Scientist: The target is human obscurin-like protein 1: GSSMKASSGDQGSPPCFLRRPRPVRVVSGAEAELKCVVLGEPPPVVVWEKGGQQLAASERLSFPADGAEHGLLLTAALPTDAGVYVCRARNAAGEAYAAAAVTVLEPPA

The starting minibinder is: MSELERKLEEILEGFRAKLREIRKLKREGDPKYRKIFKSVRKRHMKALLRLLHKFFAEKGEDEESVEIANEFLEKFEREVRKFLSD

Folding the sequences together gives this model.
């Protein structure tokens, strides 16, 4: 039998968004950036998804990070970049999610 | 749209109900609560995300739908924090 007093067997704390990403509206061709601040022990791994697919860095898309601050950066937004982006934070204690829309506006005719 | 919000609220309330059951185990010192909590959280979060993805597919990618998604994701996360900080 196990002891009456169990140690807290699960380490750390699940990810928690101290700051969730906010919606961004940009004119086509402009830079768009989503930022969040995520806490957790151990520090969570953060990825970004769109349409249920994890996004990969490219010439136009990067994921800057500084400590607990995580971002998604589009250097020149195209209309096809518009949509809902999901930030997924994960560590051994759990997962957390946040969503933000990027709207890409056409310039006036 | 209110139907999807009702379904999301139903998931959150089910999670809250399960957390109340698990809290009893936690207060009793029963170590099984950790495994049960992880399972319950994963199942409810998966259900929540599935409904949100369906919602985005049906209503598109506007700010209103994102705000609703973040409200429910934040409420879920808050419940987890309350349970763990108990």
């Amino acid at each position: 039998g196990s002891s009456m007093k169990a140690s807290s067997g699960d380490q750390g704390s699940p990810p928690c968004f101290l700051r969730r990403p906010r919606p961004v509206r940009v004119v086509s061709g402009a830079e768009a950036e989503l930022k969040c601040v995520v806490l957790g022990e151990p520090p969570p791994v953060v990825v970004w998804e769109k349409g249920g697919q994890q996004l990969a860095a490219s010439e136009r898309l990067s994921f800057p990070a500084d400590g607990a601050e995580h971002g998604l950066l589009l250097t020149a937004a195209l209309p096809t970049d518009a949509g809902v982006y999901v930030c997924r934070a994960r560590n051994a204690a759990g997962e957390a999610y946040a969503a933000a829309a990027v709207t890409v506006l056409e310039p006036p005719a | 749209m209110s139907e999807l919000e009702r379904k999301l609220e139903e998931i959150l309330e089910g999670f809250r109900a399960k957390l109340r059951e698990i809290r009893k185990l936690k207060r009793e010192g029963d170590p099984k609560y950790r495994k049960i909590f992880k399972s319950v959280r994963k199942r409810h979060m998966k259900a929540l995300l599935r409904l949100l993805h369906k919602f985005f597919a049906e209503k598109g990618e506007d700010e209103e739908s994102v705000e609703i998604a973040n409200e429910f994701l934040e409420k879920f996360e808050r419940e987890v924090r309350k349970f763990l900080s108990d």

Every structure and every effect on binding here is computed, not measured.

What does P31I+E77Q do?

Colleague: Predicted binding is about unchanged. Binder position 31, in helix 2, has no lasting target contact with either residue. E77, in helix 3, lies against target F17 and forms a salt bridge with target R20, whereas Q77 touches target A96 instead. The binder's V66 also loses target A101, and its E74 loses R20. A neutral side chain of similar shape seems tolerable at 77, at least alongside P31I. The starting sequence remains the working design.

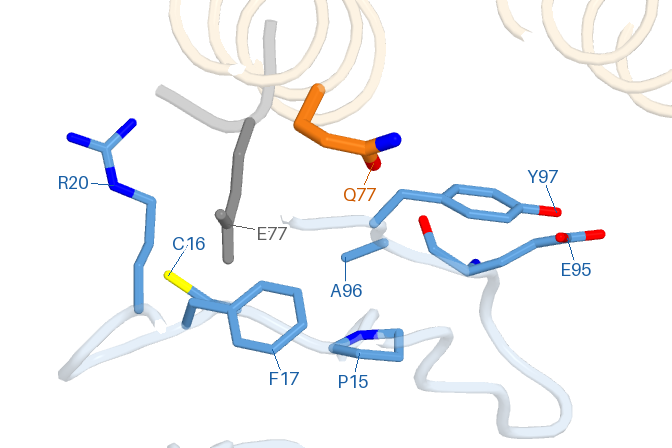
E77Q near target F17, R20 and A96, with the old side chain in gray, the new one in orange and target residues in blue. Each close-up shows one of several predicted models, with close polar atoms joined by dashes; the text counts only contacts that most of the models share.

Scientist: And E74N+E77L?

Colleague: That variant scores far below the working design. Both glutamates contact target R20, and the replacements remove their negative charges together. The complex cannot be modelled reliably, so the new contacts are unknown. Taking both acids away from the arginine is a plausible cause, but neither mutation can be blamed individually.

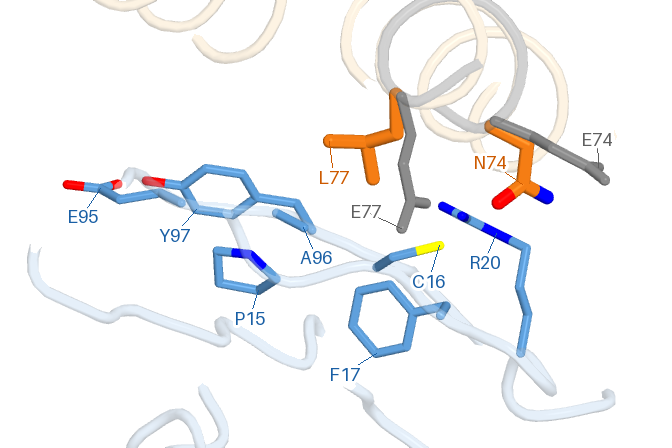
E74N+E77L laid onto the earlier design's pose, near target F17, R20 and A96.

Scientist: What about E77K alone?

Colleague: Predicted binding is much weaker, and the binder's placement becomes uncertain. Lysine puts a positive charge where glutamate pairs with target R20. Since the variant with glutamine holds level, repulsion is a likelier explanation than loss of the salt bridge alone.

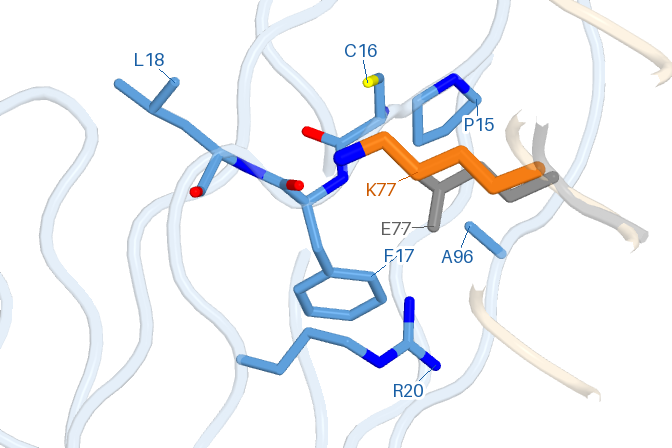
E77K laid onto the earlier design's pose, near target F17 and R20.

Scientist: How does E61Y fare?

Colleague: It is computed to be unfavorable. E61 sits in the binder's loop between helices 2 and 3, touching target G83 and V84. A rigid aromatic ring may fit there less easily than a flexible acid, though there is no dependable model of the complex to check that against.

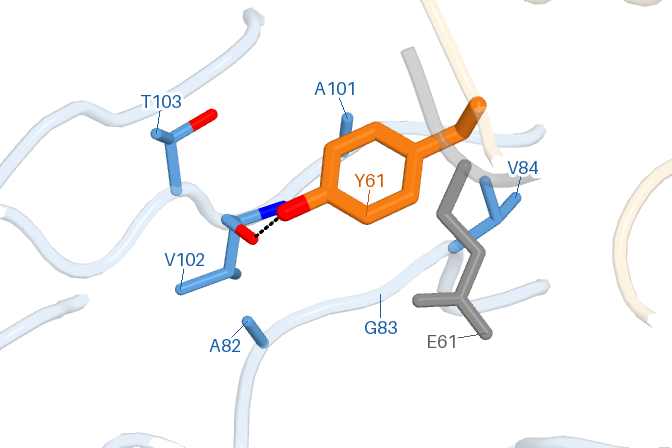
E61Y with target A82, G83, V84 and T103.

Scientist: What happens with V66L?

Colleague: The modelled interaction gets weaker. V66, in binder helix 3, rests against target A100 and A101. Leucine is also hydrophobic but reaches farther, so it may crowd a close approach to that strand. Its own contacts are unclear because the binder's position is poorly defined.

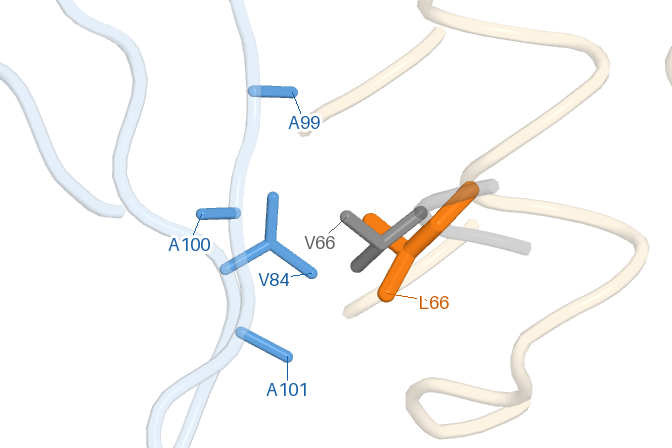
V66L with target V84, A99, A100 and A101.

Scientist: Next is R41Y+E61M.

Colleague: The pair is computed to be strongly unfavorable, with no trustworthy arrangement of the complex. R41, in binder helix 2, lies along target E95 and hydrogen-bonds to its backbone, which tyrosine may be unable to reproduce. E61M also removes the loop's charge beside target G83 and V84. Either or both could be responsible.

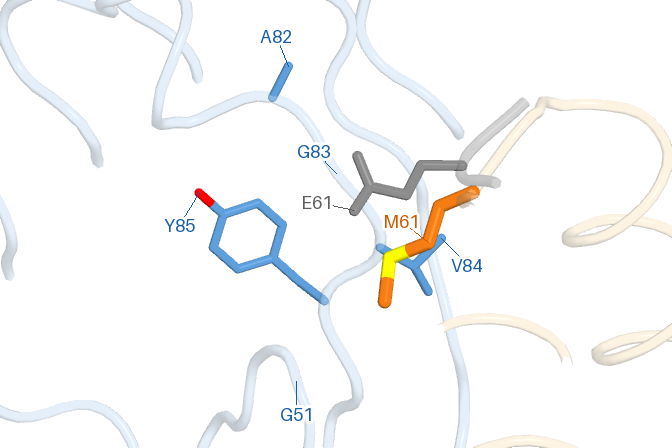
E61M laid onto the earlier design's pose, near target A82, G83 and V84.

Scientist: What does S65G do?

Colleague: Predicted binding is stronger, and this becomes the working design. Neither serine nor glycine at this spot in binder helix 3 keeps a contact with the target, and the neighboring V66 loses target A101. The contacts don't explain the gain. Glycine's flexibility might let the helix settle differently, but that is a guess.

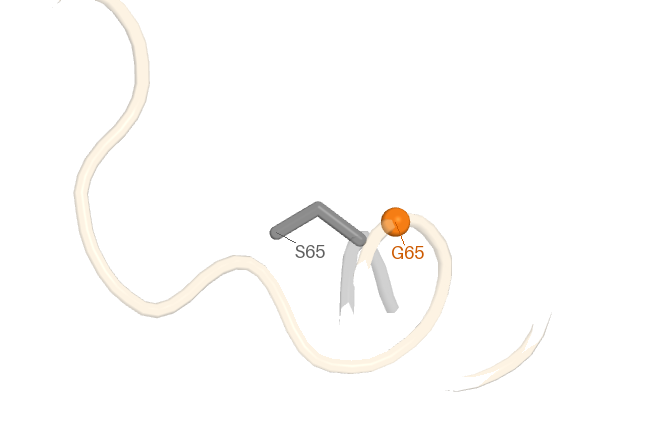
S65G, with no target residue close enough to be drawn.

Scientist: And F56M on that background?

Colleague: It scores far below the working design. Methionine in binder helix 2 still meets target V84, as phenylalanine does, but the binder shifts. Its L49, E61 and E63 pick up target V86, A82 and R25, respectively. Meanwhile its V66 leaves target V84, N70 leaves target A99, and E74 loses its salt bridge to target R20. The broad, rigid ring probably helps seat the whole binder.

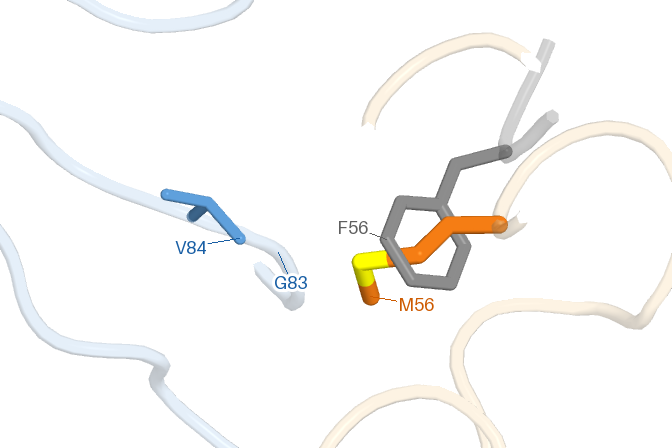
F56M near target G83 and V84, with the old binder laid onto the new pose.

Scientist: How about V66F+L73K?

Colleague: The modelled interaction gets much weaker, and the binder has no well-defined placement. In the working design, V66 touches target V84 and A99, while L73, farther along helix 3, lies against target Y97 and A98. Phenylalanine may be too bulky at 66, in keeping with V66L, and lysine brings a charge to a largely nonpolar patch. Their effects can't be separated.

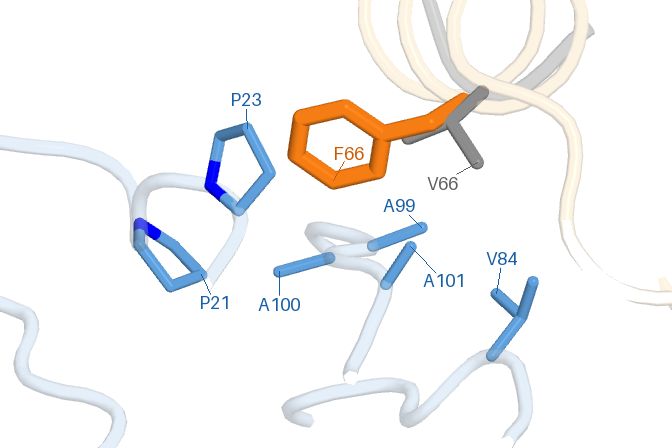
V66F laid onto the earlier design's pose, near target V84, A99 and A100.

Scientist: What is predicted for F56L+E77K?

Colleague: Much weaker binding, with the geometry unresolved. The binder gives up its ring against target V84, and lysine replaces a glutamate that pairs with target R20 and touches A96. E77K is already very unfavorable alone on the starting design, so this says little about leucine at 56.

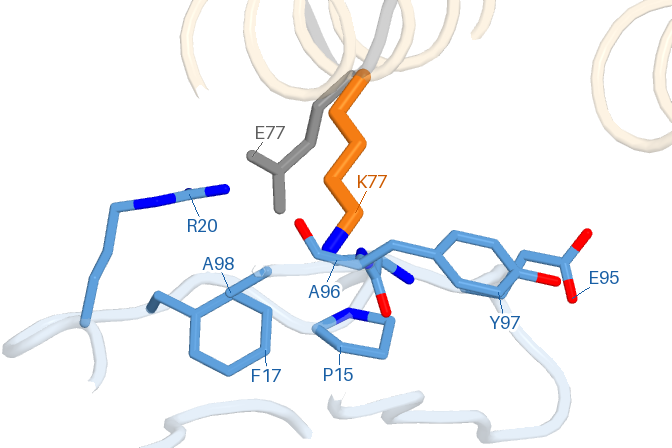
E77K laid onto the earlier design's pose, near target R20, A96 and Y97.

Scientist: And E74S+E77Y?

Colleague: That is computed to be highly unfavorable. Both glutamates form salt bridges with target R20 in the working design, and neither serine nor tyrosine can do so. The new arrangement is uncertain, but the result echoes E74N+E77L and suggests that the arginine needs an acidic partner. Tyrosine's bulk could also contribute.

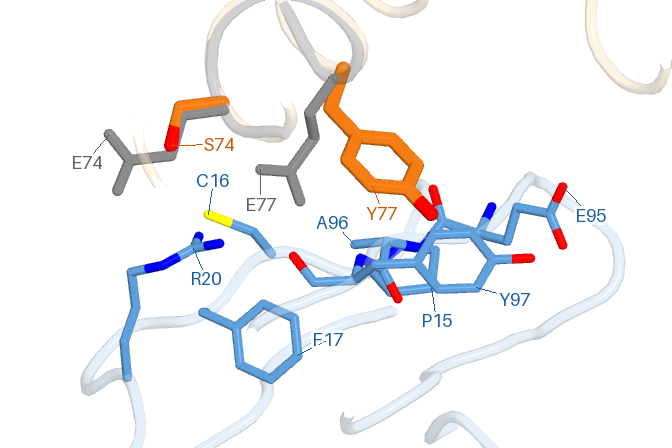
E74S+E77Y laid onto the earlier design's pose, near target R20, A96 and Y97.

Scientist: What does L73F do?

Colleague: Predicted binding is much stronger, so it joins S65G in the working design. Phenylalanine keeps leucine's contacts with target Y97 and A98 and also reaches V86 in this model. The binder's H53 gains a hydrogen bond to the backbone of target G52 as well. The larger, flat side chain probably covers this nonpolar strand surface more fully.

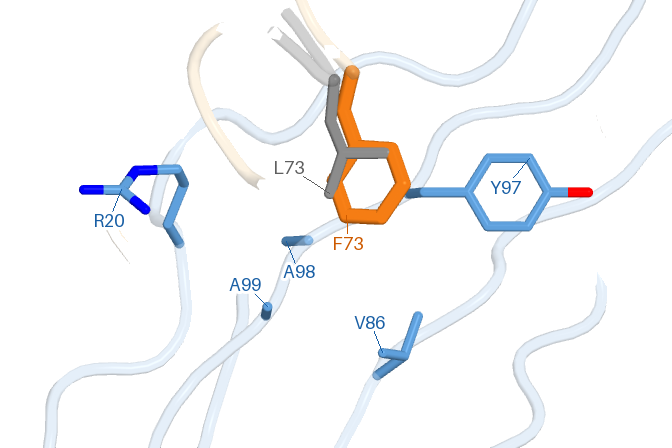
L73F with target V86, Y97 and A98.

Scientist: What about F56L by itself?

Colleague: It scores far below the working design. Leucine still touches target V84, so the contact partner alone doesn't account for the drop. Taken with F56M, it suggests that hydrophobicity is not enough and that phenylalanine's size or flat shape matters.

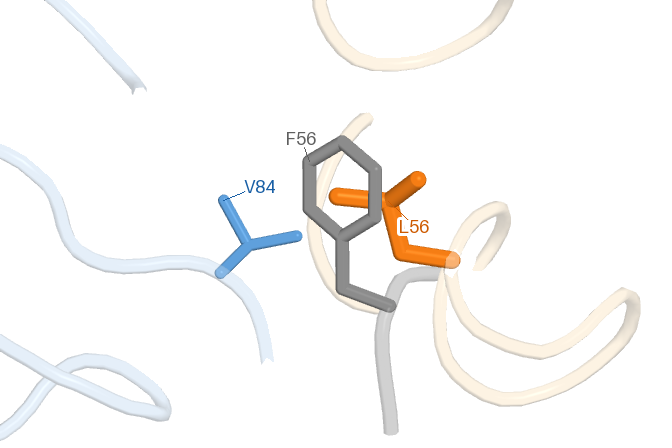
F56L with target V84.

Scientist: How does V40A compare?

Colleague: The modelled interaction is essentially the same, and valine stays. Neither residue at this position in binder helix 2 holds a target contact. The hydrogen bond from binder H53 to target G52 disappears, which suggests that this bond contributes little.

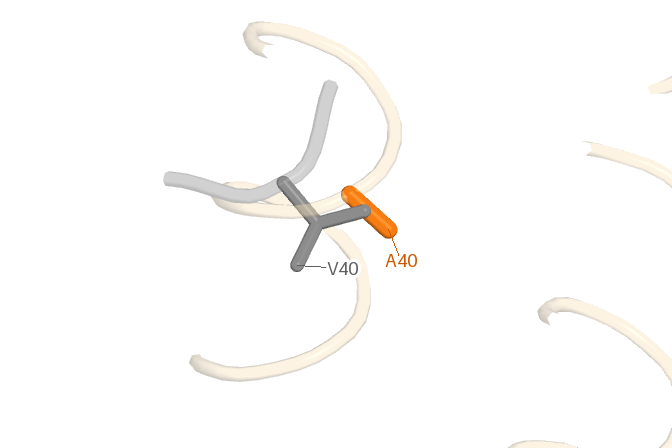
V40A, with no target residue near enough to be shown.

Scientist: And A69W+E77Y?

Colleague: Predicted binding is far weaker, with no reliable picture of the complex. A69, in binder helix 3, only grazes target A99, and there may be no room for tryptophan. E77 now touches target A96 and hydrogen-bonds to the backbone of Y97, an arrangement tyrosine could disturb. Both variants containing Y77 score poorly, but each carries another mutation.

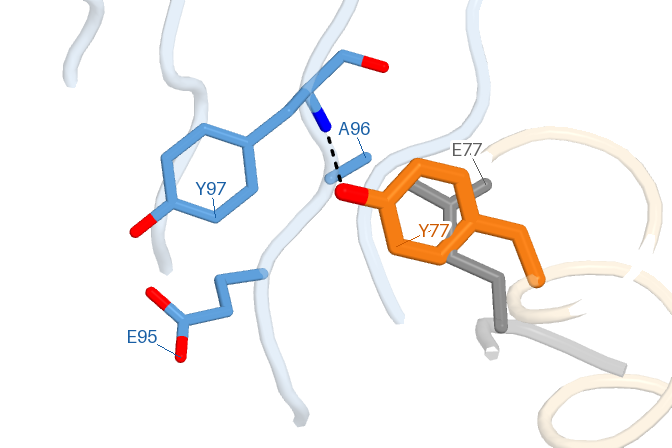
E77Y with target E95, A96 and Y97.

Scientist: What happens with E28A+H53Y?

Colleague: The pair is computed to be favorable, and both enter the working design. Position 28, in binder helix 1, makes no lasting target contact before or after. H53, in helix 2, lies against the target's G51 and G52 loop and bonds to the G52 backbone. Tyrosine stays against both glycines, reaches target V86 and hydrogen-bonds to target E49 instead. A ring can lie close to glycines while its hydroxyl reaches an acid, so H53Y is the likelier contributor, although no variant isolates it.

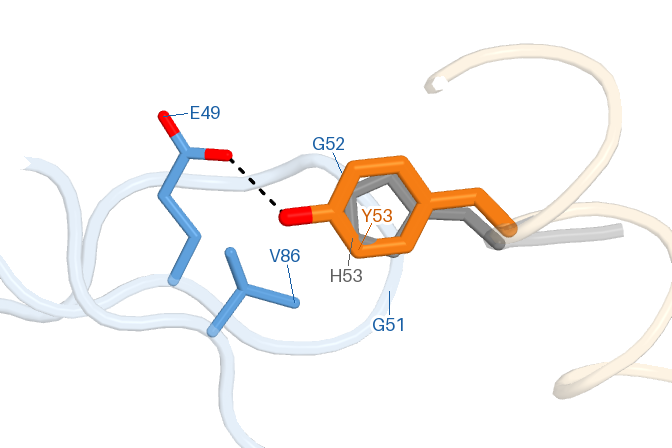
H53Y with target E49, G51, G52 and V86.

Scientist: How about L49Y+F73M?

Colleague: The modelled interaction gets much weaker. L49, in binder helix 2, lies against target Y97, but the new tyrosine contacts target G52 and V86 and hydrogen-bonds to target E49. M73 keeps target Y97 and loses A98. The binder shifts, with its E63, V66 and N70 gaining target P23, A100 and R20, respectively. Its Y53 loses the bond to E49, and its E74 loses R20, salt bridge included. The binder's Y49 may be competing with Y53 for the same acid, while methionine gives up the ring at 73. Either could drive the loss.

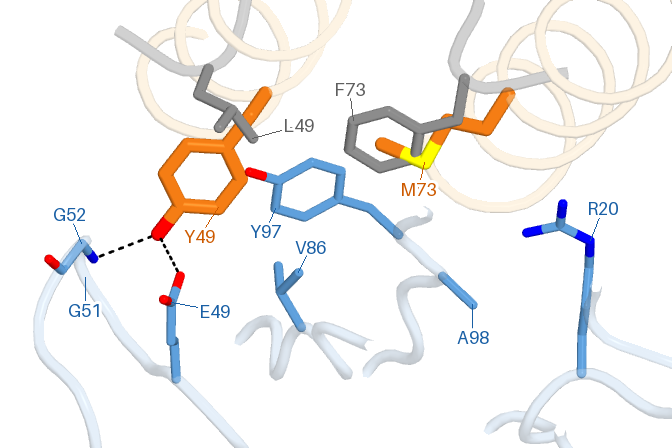
L49Y+F73M with target E49, G52, V86, Y97 and A98.

Scientist: And K32R?

Colleague: It scores about level with the working design, so lysine stays. The swap keeps a positive charge in binder helix 2, and neither side chain has a persistent target contact.

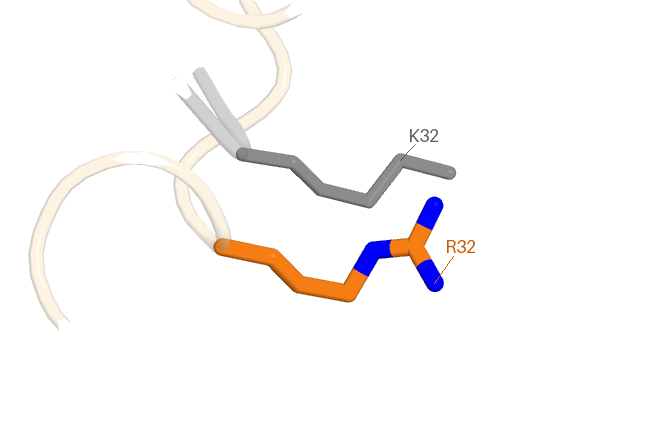
K32R, with no target residue within drawing distance.

Scientist: Which design comes out best overall?

Colleague: The one carrying E28A+H53Y+S65G+L73F. Its predicted binding is much stronger than that of the starting design, and its interface is modelled with confidence. Its sequence is: MSELERKLEEILEGFRAKLREIRKLKRAGDPKYRKIFKSVRKRHMKALLRLLYKFFAEKGEDEEGVEIANEFFEKFEREVRKFLSD

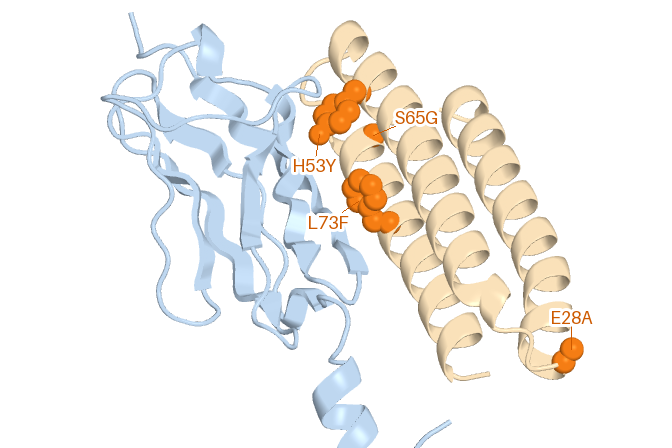
The whole final complex, with the target in pale blue, the binder in pale orange and the side chains that differ from the start as orange spheres.

Scientist: So what does this target want from a binder?

Colleague: The predictions favor aromatic and other nonpolar side chains over the target's strands, with polar contacts around them. The best supported choices are phenylalanine at binder 56, against target V84, and at binder 73, against target Y97 and A98. The binder's M45 and L49 also cover Y97. Tyrosine at binder 53 appears to suit the target's glycine loop, V86 and E49, and a compact valine at binder 66 fits against target V84 and A99.

Among the binder's polar residues, E74 pairs with target R20, N70 and E77 hydrogen-bond to the backbone of target A99 and Y97, and E61 rests by target G83. Glutamine seems tolerable at 77 while E74 remains. Glycine is favored at binder 65, for reasons the contacts don't reveal.

The predictions argue against lysine at binder 77, removing both acids near target R20, replacing the ring at 56 with leucine or methionine, enlarging 66 and putting tyrosine at 61. Tyrosine at 41 or 49, tryptophan at 69 and lysine or methionine at 73 also look risky, though each appears only alongside another mutation.